# Mutating a minibinder against a RelE/ParE family toxin

Target, a type II toxin-antitoxin system RelE/ParE family toxin from Paenibacillaceae: MRKVTITGSVLKRIANIQSIHFSGEETVQFQIQLIKAMQERLSAVTPFEGYKEYEKGPWANTRRIFVQGHRVYYSYDFKDDSIVVKGIKAPGMK

Starting minibinder, 65 residues: SREERHRRAVREMIAAVREMIRAAGGRLSFPEAFLRMLGIVADNEEASEFFDNEAQDKLLSVISQ

A model of the two together, with the target as the first chain:
Amino acid sequence: MRKVTITGSVLKRIANIQSIHFSGEETVQFQIQLIKAMQERLSAVTPFEGYKEYEKGPWANTRRIFVQGHRVYYSYDFKDDSIVVKGIKAPGMK
Amino acid sequence: SREERHRRAVREMIAAVREMIRAAGGRLSFPEAFLRMLGIVADNEEASEFFDNEAQDKLLSVISQ
Repeated sequence: MRKVTITGSVLKRIANIQSIHFSGEETVQFQIQLIKAMQERLSAVTPFEGYKEYEKGPWANTRRIFVQGHRVYYSYDFKDDSIVVKGIKAPGMK
Repeated sequence: SREERHRRAVREMIAAVREMIRAAGGRLSFPEAFLRMLGIVADNEEASEFFDNEAQDKLLSVISQ
């Protein structure tokens, strides 16, 4: 299975997840499961499987999949056959 | 080598997380320790490059002790 690395900026966004419906413990369990689901899903993804949402700009080299309703943006590193998660957007965000 | 950098980064992340737990006197709940662990990793750009499945599993084990 391929290596999946999550950038510091994505980790900060995940750490800042809040819900009016979750306690602190429930929030952490959600964060753990989201990270694991991202890693599991992307470790098995084919390199060009995800949707190419951006043709130009700083995100043009990324593709997007959905993990637990979040849009997860990643780049494939063909040199290492690895994935770098570069962005995440919560459900309903632009 | 990249493998050597990976081992060093994982070891440094583990050491930083263990020191964070020690400095708190073992008084961190799992949610508190997890969030501080994420901050430690996210603030270290070199270490975050190596935050993969293996590193995550090891770090989660450390904060679950």

The site on the toxin had a largely helical face, including Gly8, Leu11, Lys12, Ala15, Val28, Gln31, Ile32, Ile35, Lys36 and Gln39. Beside it lay a strand (Val4 to Ile6) and the loop residues Lys3 and Asp80.

The binder's second helix laid Phe30, Pro31, Phe34, Leu35, Leu38, Val41 and Ala42 against this face, while its Asp43 paired with toxin Lys12. A loop contributed Phe51 and Asp52, and the fourth helix Asn53, Gln56 and Asp57.

All structures and outcomes here came from computer prediction, not from laboratory measurement. Each mutant was built on and compared with the reference, meaning the best design up to that point. All mutations were in the binder.

## D52S

Binder Asp52, in the loop, rested against toxin Lys3. Replacing it with serine weakened the modelled interaction. The mutant could not be placed reliably on the toxin, but losing a negative charge beside a lysine was a plausible cause.

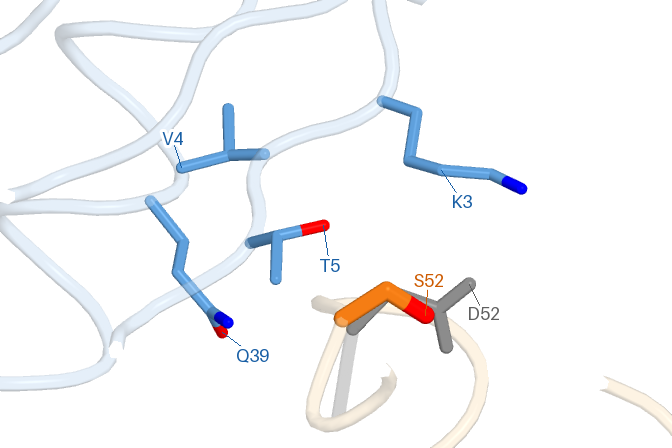
D52S near toxin Lys3, Val4, Thr5 and Gln39, with the old side chain gray, the new one orange and toxin residues blue. Here and below, any dashes link polar atoms that lie close in one sampled model; the description keeps to bonds found in a majority of the models.

## L60W

Leu60, in the fourth helix, only grazed toxin Lys36. Tryptophan here left predicted affinity about the same, and the reference was kept. The larger ring reached Ile32, apparently without adding much.

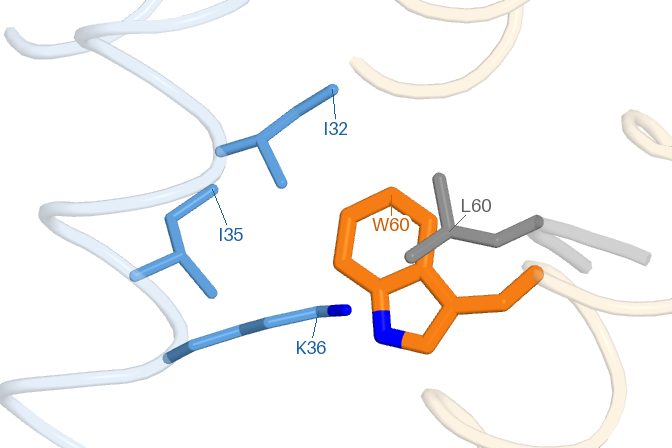
L60W with toxin Ile32, Ile35 and Lys36.

## L35Q

Leu35, in the second helix, sat against toxin Ala15. With glutamine, the modelled interaction became stronger, and this mutant became the reference. Gln35 leaned on Val28 instead, a shift that did not clearly explain the gain.

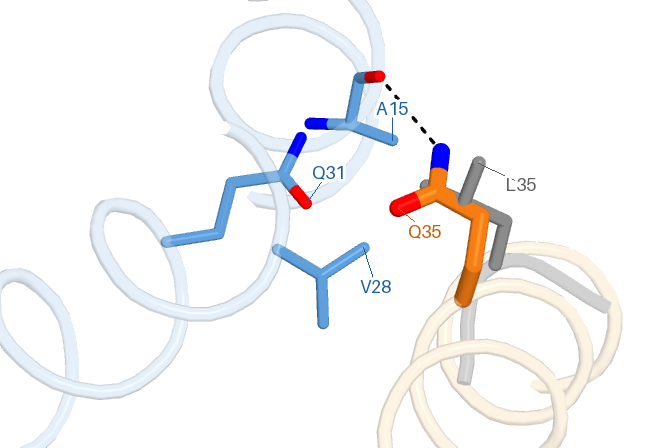
L35Q with toxin Ala15, Val28 and Gln31.

## Q35E and A42V

In the second helix, Gln35 touched toxin Val28, and Ala42 touched Leu11 and Lys12. Changing them to glutamate and valine was expected to reduce affinity. No dependable binding geometry emerged. A charge beside nonpolar Val28 could have been responsible, as could a β-branched residue, which suits helices poorly.

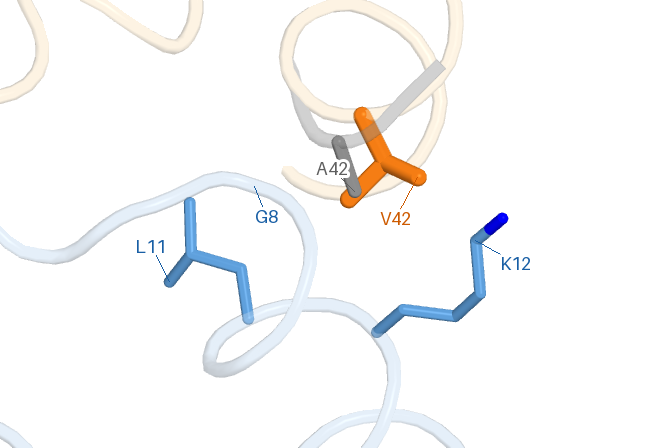
A42V with toxin Gly8, Leu11 and Lys12.

## D52Q

Asp52, still against toxin Lys3, was exchanged for the longer, neutral glutamine. The modelled interaction grew much weaker. As with serine, the binder's placement was uncertain, and the result again suggested a role for the carboxylate.

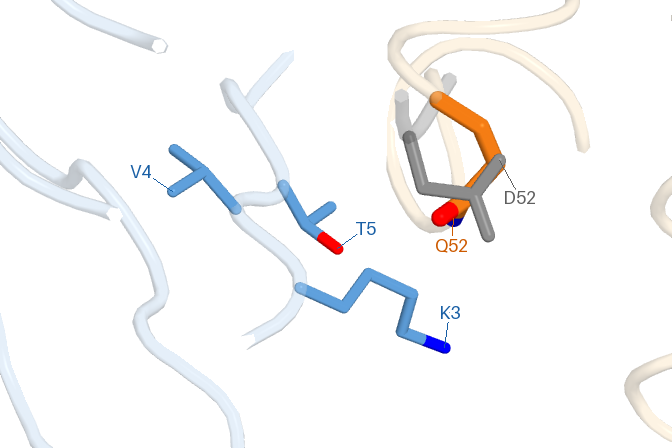
D52Q with toxin Lys3, Val4 and Thr5.

## Q56F

Gln56, in the fourth helix, hydrogen-bonded to toxin Gln39. Phenylalanine in its place was expected to enhance affinity greatly, making this mutant the reference. The ring lay across Ile32, Ile35 and Lys36. Elsewhere, binder Arg2 gained a salt bridge to Asp80, and binder Asp52 reached Thr5. Burying the isoleucines and the lysine's hydrocarbon stem probably outweighed a hydrogen bond that water could also supply.

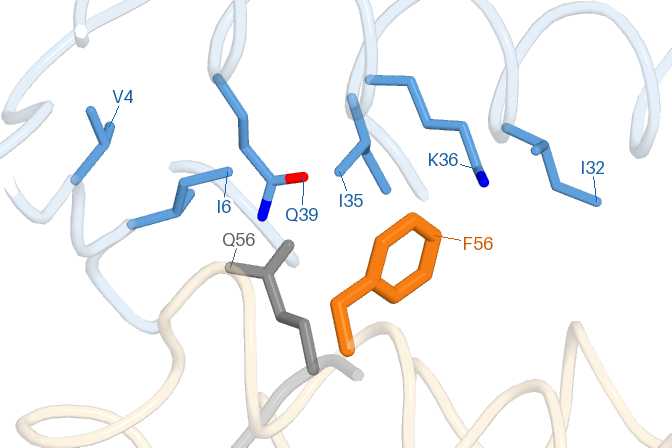
Q56F with toxin Val4, Ile6, Ile32, Ile35, Lys36 and Gln39.

## D52L and N53D

Asp52 now touched toxin Lys3 and Thr5, while Asn53 met Gln39 and hydrogen-bonded to the Val4 backbone. Substituting leucine and aspartate gave a weaker modelled interaction. Leu52 turned to Val4 and Ile6; Asp53 touched Lys3 and hydrogen-bonded to Val4 and Gln39. Binder Phe51, however, lost its backbone hydrogen bond to Ile6. Moving the charge along by one residue may have disturbed the loop, though neither mutation was tested alone.

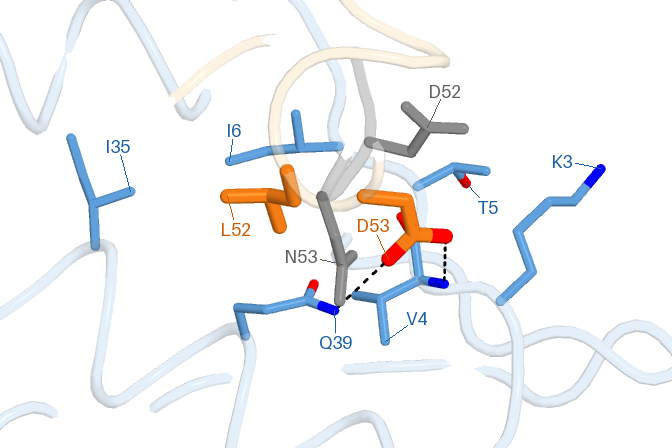
D52L and N53D with toxin Lys3, Val4, Thr5, Ile6, Ile35 and Gln39.

## F51A

The loop residue Phe51 nestled against toxin Ile6 and Leu11 and shared a backbone hydrogen bond with Ile6. Trimming it to alanine was expected to reduce affinity sharply. Ala51 merely brushed the strand, and the hydrogen bond vanished. The ring probably both covered nonpolar surface and held the loop's backbone in position.

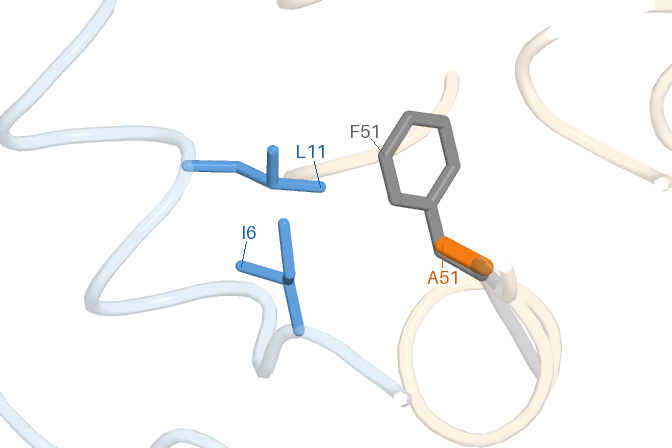
F51A with toxin Ile6 and Leu11.

## F34L and D52E

Phe34, in the second helix, spanned toxin Val28, Gln31 and Ile32, and Asp52 lay on Lys3 and Thr5. With leucine and glutamate, the modelled interaction was far weaker. Leu34 no longer reached Gln31, whereas Glu52 kept the same neighbours and charge. The smaller side chain at 34, the longer one at 52, or both may have fitted poorly.

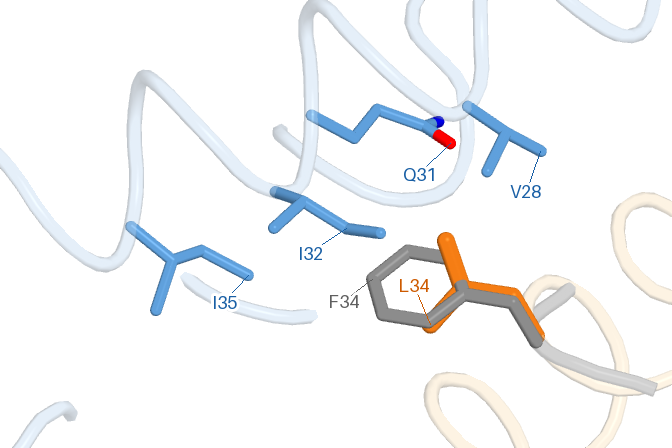
F34L with toxin Val28, Gln31, Ile32 and Ile35.

## F30L and D52Q

Phe30, in the second helix, covered toxin Val28 and Ile32; its change to leucine was combined with glutamine at Asp52, beside Lys3 and Thr5. A large reduction in affinity was predicted. Leu30 lost Ile32, and although Gln52 hydrogen-bonded to the Val4 backbone, the bond between binder Phe51 and Ile6 disappeared. D52Q alone had been very damaging earlier, so the cost of F30L remained unknown.

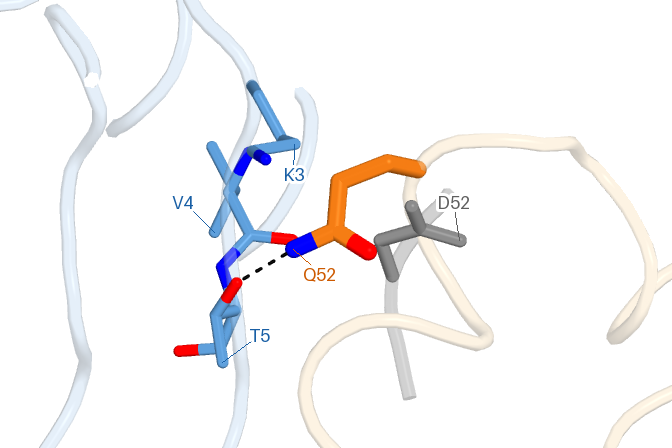
D52Q with toxin Lys3, Val4 and Thr5.

## S48M

Ser48, in the third helix, made only glancing contact with toxin Ile6 and Gly8. Methionine weakened the modelled interaction considerably. It reached Thr7, but the contacts offered no clear reason for so large a loss.

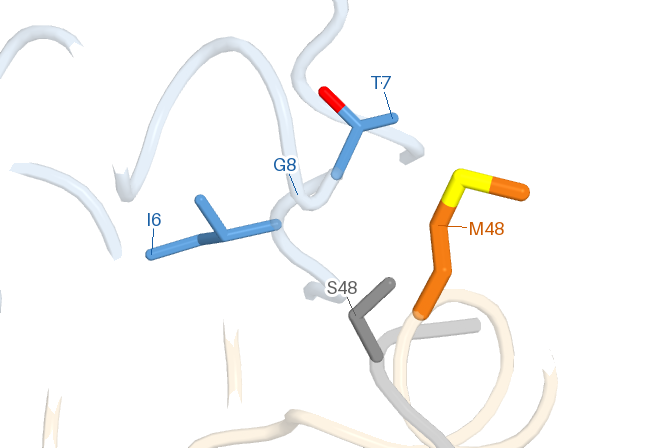
S48M with toxin Ile6, Thr7 and Gly8.

## L60F

Leu60, at the fringe of toxin Ile32 and Lys36, became phenylalanine. The modelled interaction hardly changed, and the reference stood. Phe60 settled on Ile32, while binder Phe34 lost touch with Gln31. As with tryptophan, extra bulk here seemed tolerated but unrewarded.

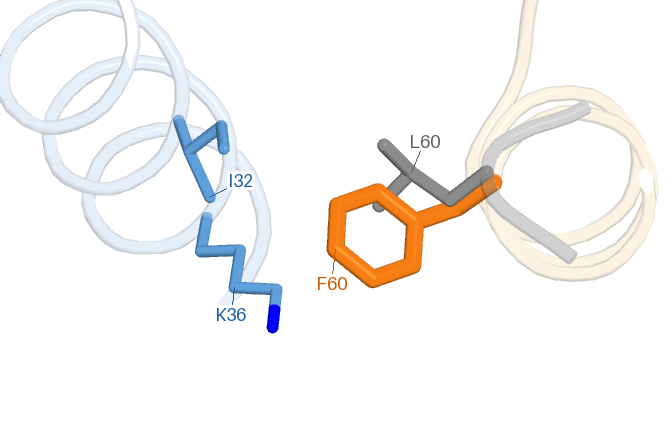
L60F with toxin Ile32 and Lys36.

## A42M

Ala42, against toxin Leu11 and Lys12, was lengthened to methionine. Affinity was expected to stay much the same, so the mutation was not retained. Met42 kept these partners and extended to Ala15, suggesting room for a flexible, unbranched chain but little to gain from it.

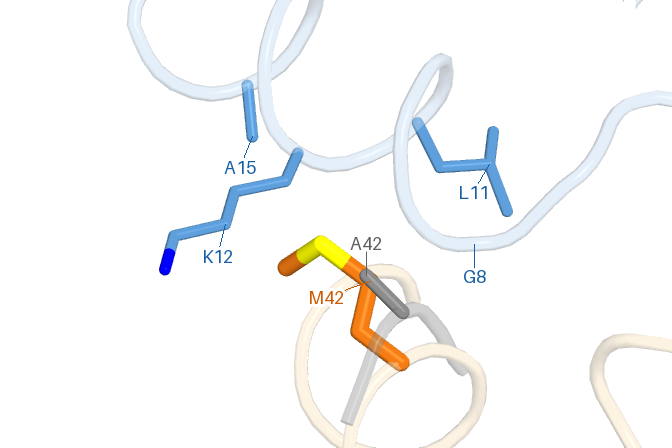
A42M with toxin Gly8, Leu11, Lys12 and Ala15.

## S48N and D57L

Ser48 skimmed toxin Ile6 and Gly8, and Asp57, which had initially formed a salt bridge with Lys36, now scarcely met it. Asparagine and leucine together made no appreciable difference to the modelled interaction, and neither was kept. Both remained marginal contacts, implying that this reference did not depend on the charge at 57.

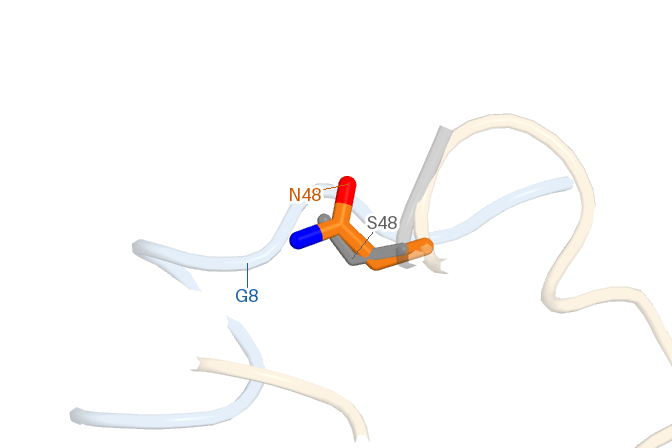
S48N with toxin Gly8.

## L38F

Leu38, midway along the second helix, rested on toxin Ala15. Enlarging it to phenylalanine made the modelled interaction much weaker. The ring touched Leu11, Ile14, Ala15, Gln31 and Ile35, but binder Val41 lost Leu11. The added bulk may have wedged the helices apart: more contacts need not mean a better fit.

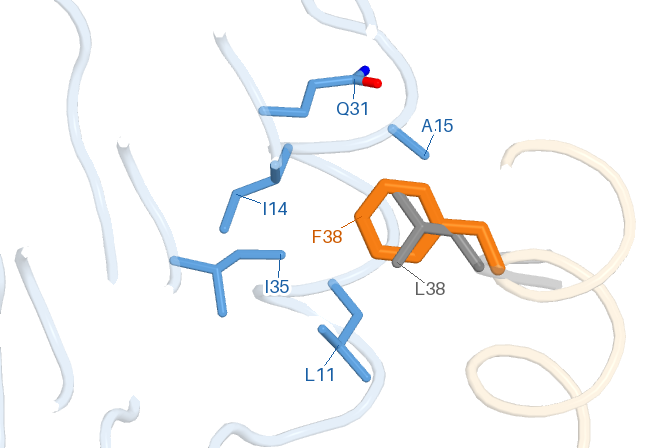
L38F with toxin Leu11, Ile14, Ala15, Gln31 and Ile35.

## A33R and Q35L

In the second helix, Ala33 had no lasting contact with the toxin, while Gln35 touched Val28 and hydrogen-bonded to Gln31. Introducing arginine at 33 and restoring leucine at 35 was expected to enhance affinity, and this mutant became the reference. Leu35 returned to Ala15, Arg33 made no persistent contact, and the backbone of binder Asp52 gained a hydrogen bond to Gln39. Arginine may have acted indirectly, or leucine may have become preferable once Phe56 was present; the paired mutations could not settle this.

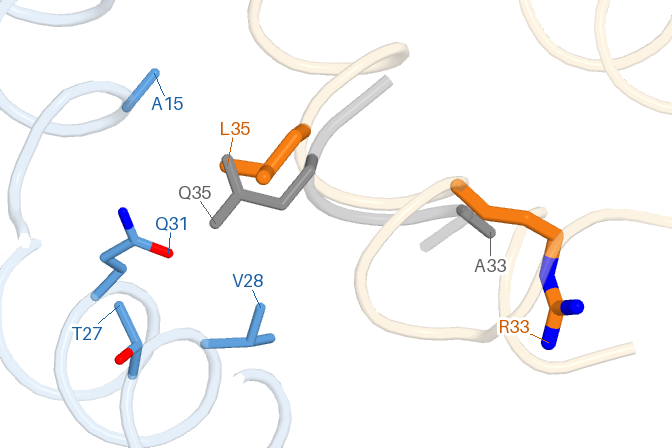
A33R and Q35L with toxin Ala15, Thr27, Val28 and Gln31.

## L38T and F56V

Leu38 lay on toxin Ala15, and Phe56 on Ile32, Ile35 and Lys36. When they became threonine and valine, the modelled interaction weakened greatly. Thr38 touched Leu11 and Ala15, Val56 held only Ile35, and binder Leu35 lost Ala15. Both replacements were smaller and β-branched, so either could have cost nonpolar burial or helix stability.

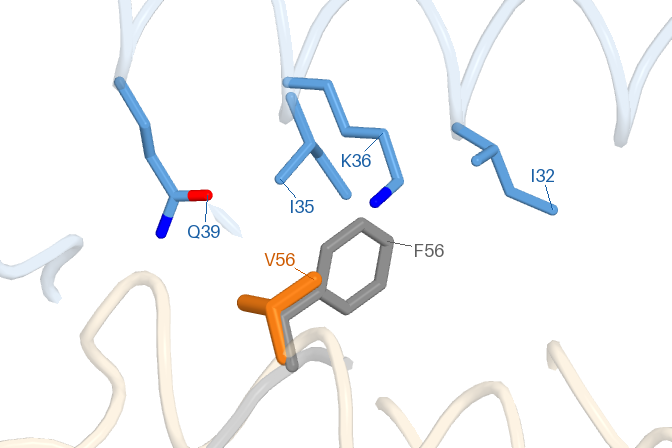
F56V with toxin Ile32, Ile35, Lys36 and Gln39.

## L38F with Arg33 and Leu35 present

Leu38, still on toxin Ala15, was changed to phenylalanine in the new reference. This was expected to reduce affinity severely. The ring found the same partners as before, while binder Leu35 lost Ala15 and binder Ala42 lost Gly8. The repeated displacement of neighbours supported crowding as the cause.

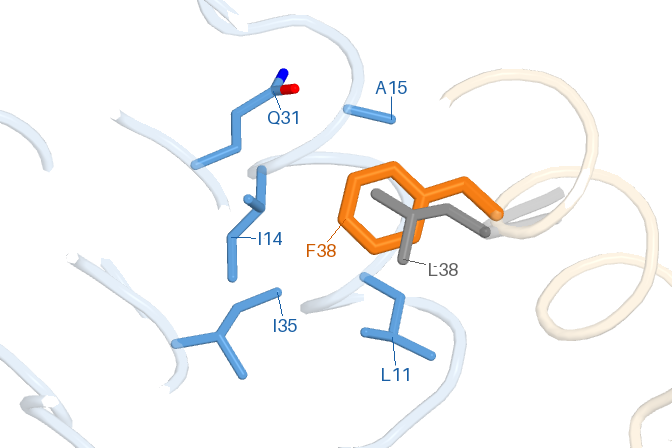
L38F with toxin Leu11, Ile14, Ala15, Gln31 and Ile35.

## F56L

Phe56, bridging toxin Ile32, Ile35 and Lys36, was replaced by leucine. A weaker modelled interaction resulted. Leu56 retained Ile35 and Lys36 but fell short of Ile32, suggesting that reach mattered here as well as hydrophobicity.

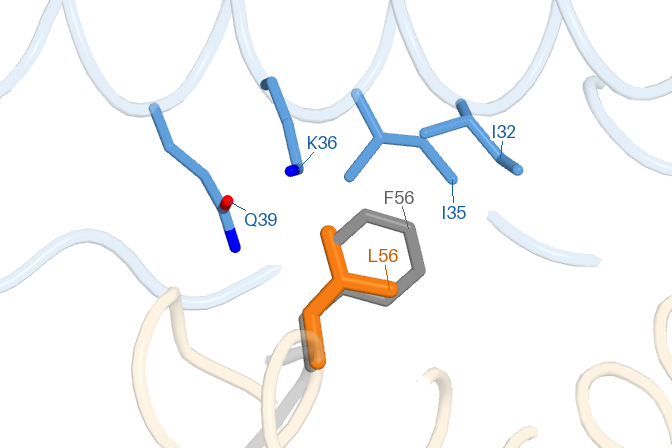
F56L with toxin Ile32, Ile35, Lys36 and Gln39.

## The resulting design

The best design was the reference established by A33R and Q35L: SREERHRRAVREMIAAVREMIRAAGGRLSFPERFLRMLGIVADNEEASEFFDNEAFDKLLSVISQ

With position 35 back at leucine, it differed from the start only by A33R and Q56F. Its interface was predicted with confidence, and its modelled interaction was far stronger than that of the starting binder.

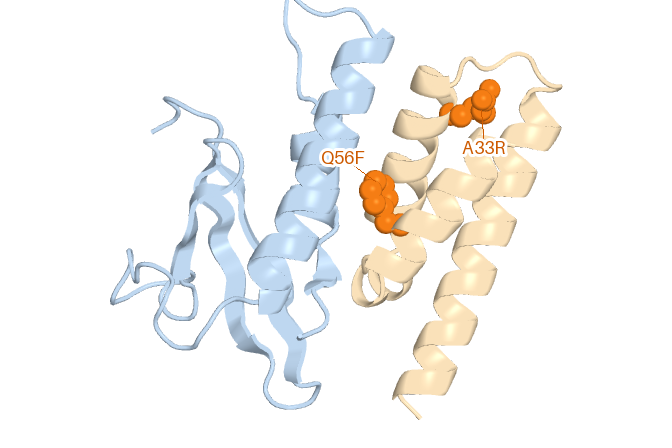
The final complex, with the toxin pale blue, the binder pale orange and side chains that differ from the start as orange spheres.

## What the toxin asked of a binder

The predictions favored aromatic rings at two binder positions: Phe56 across toxin Ile32, Ile35 and Lys36, and Phe51 against Leu11, with its backbone bonded to Ile6. They also favored the medium-sized Leu38 at Ala15, and the short, acidic Asp52, which ended in a salt bridge with Lys3. Phe30 and Phe34 covered Val28 and Ile32 and seemed worth keeping, although each was changed only alongside Asp52. Salt bridges from binder Arg2 to Asp80 and Asp43 to Lys12 were present but untested.

The preference between leucine and glutamine at 35 remained unresolved, as did the contribution of Arg33. Aromatics at 60 and methionine at 42 brought no predicted benefit. The computed results argued against smaller side chains at 51 or 56, phenylalanine at 38, methionine at 48, and replacing Asp52.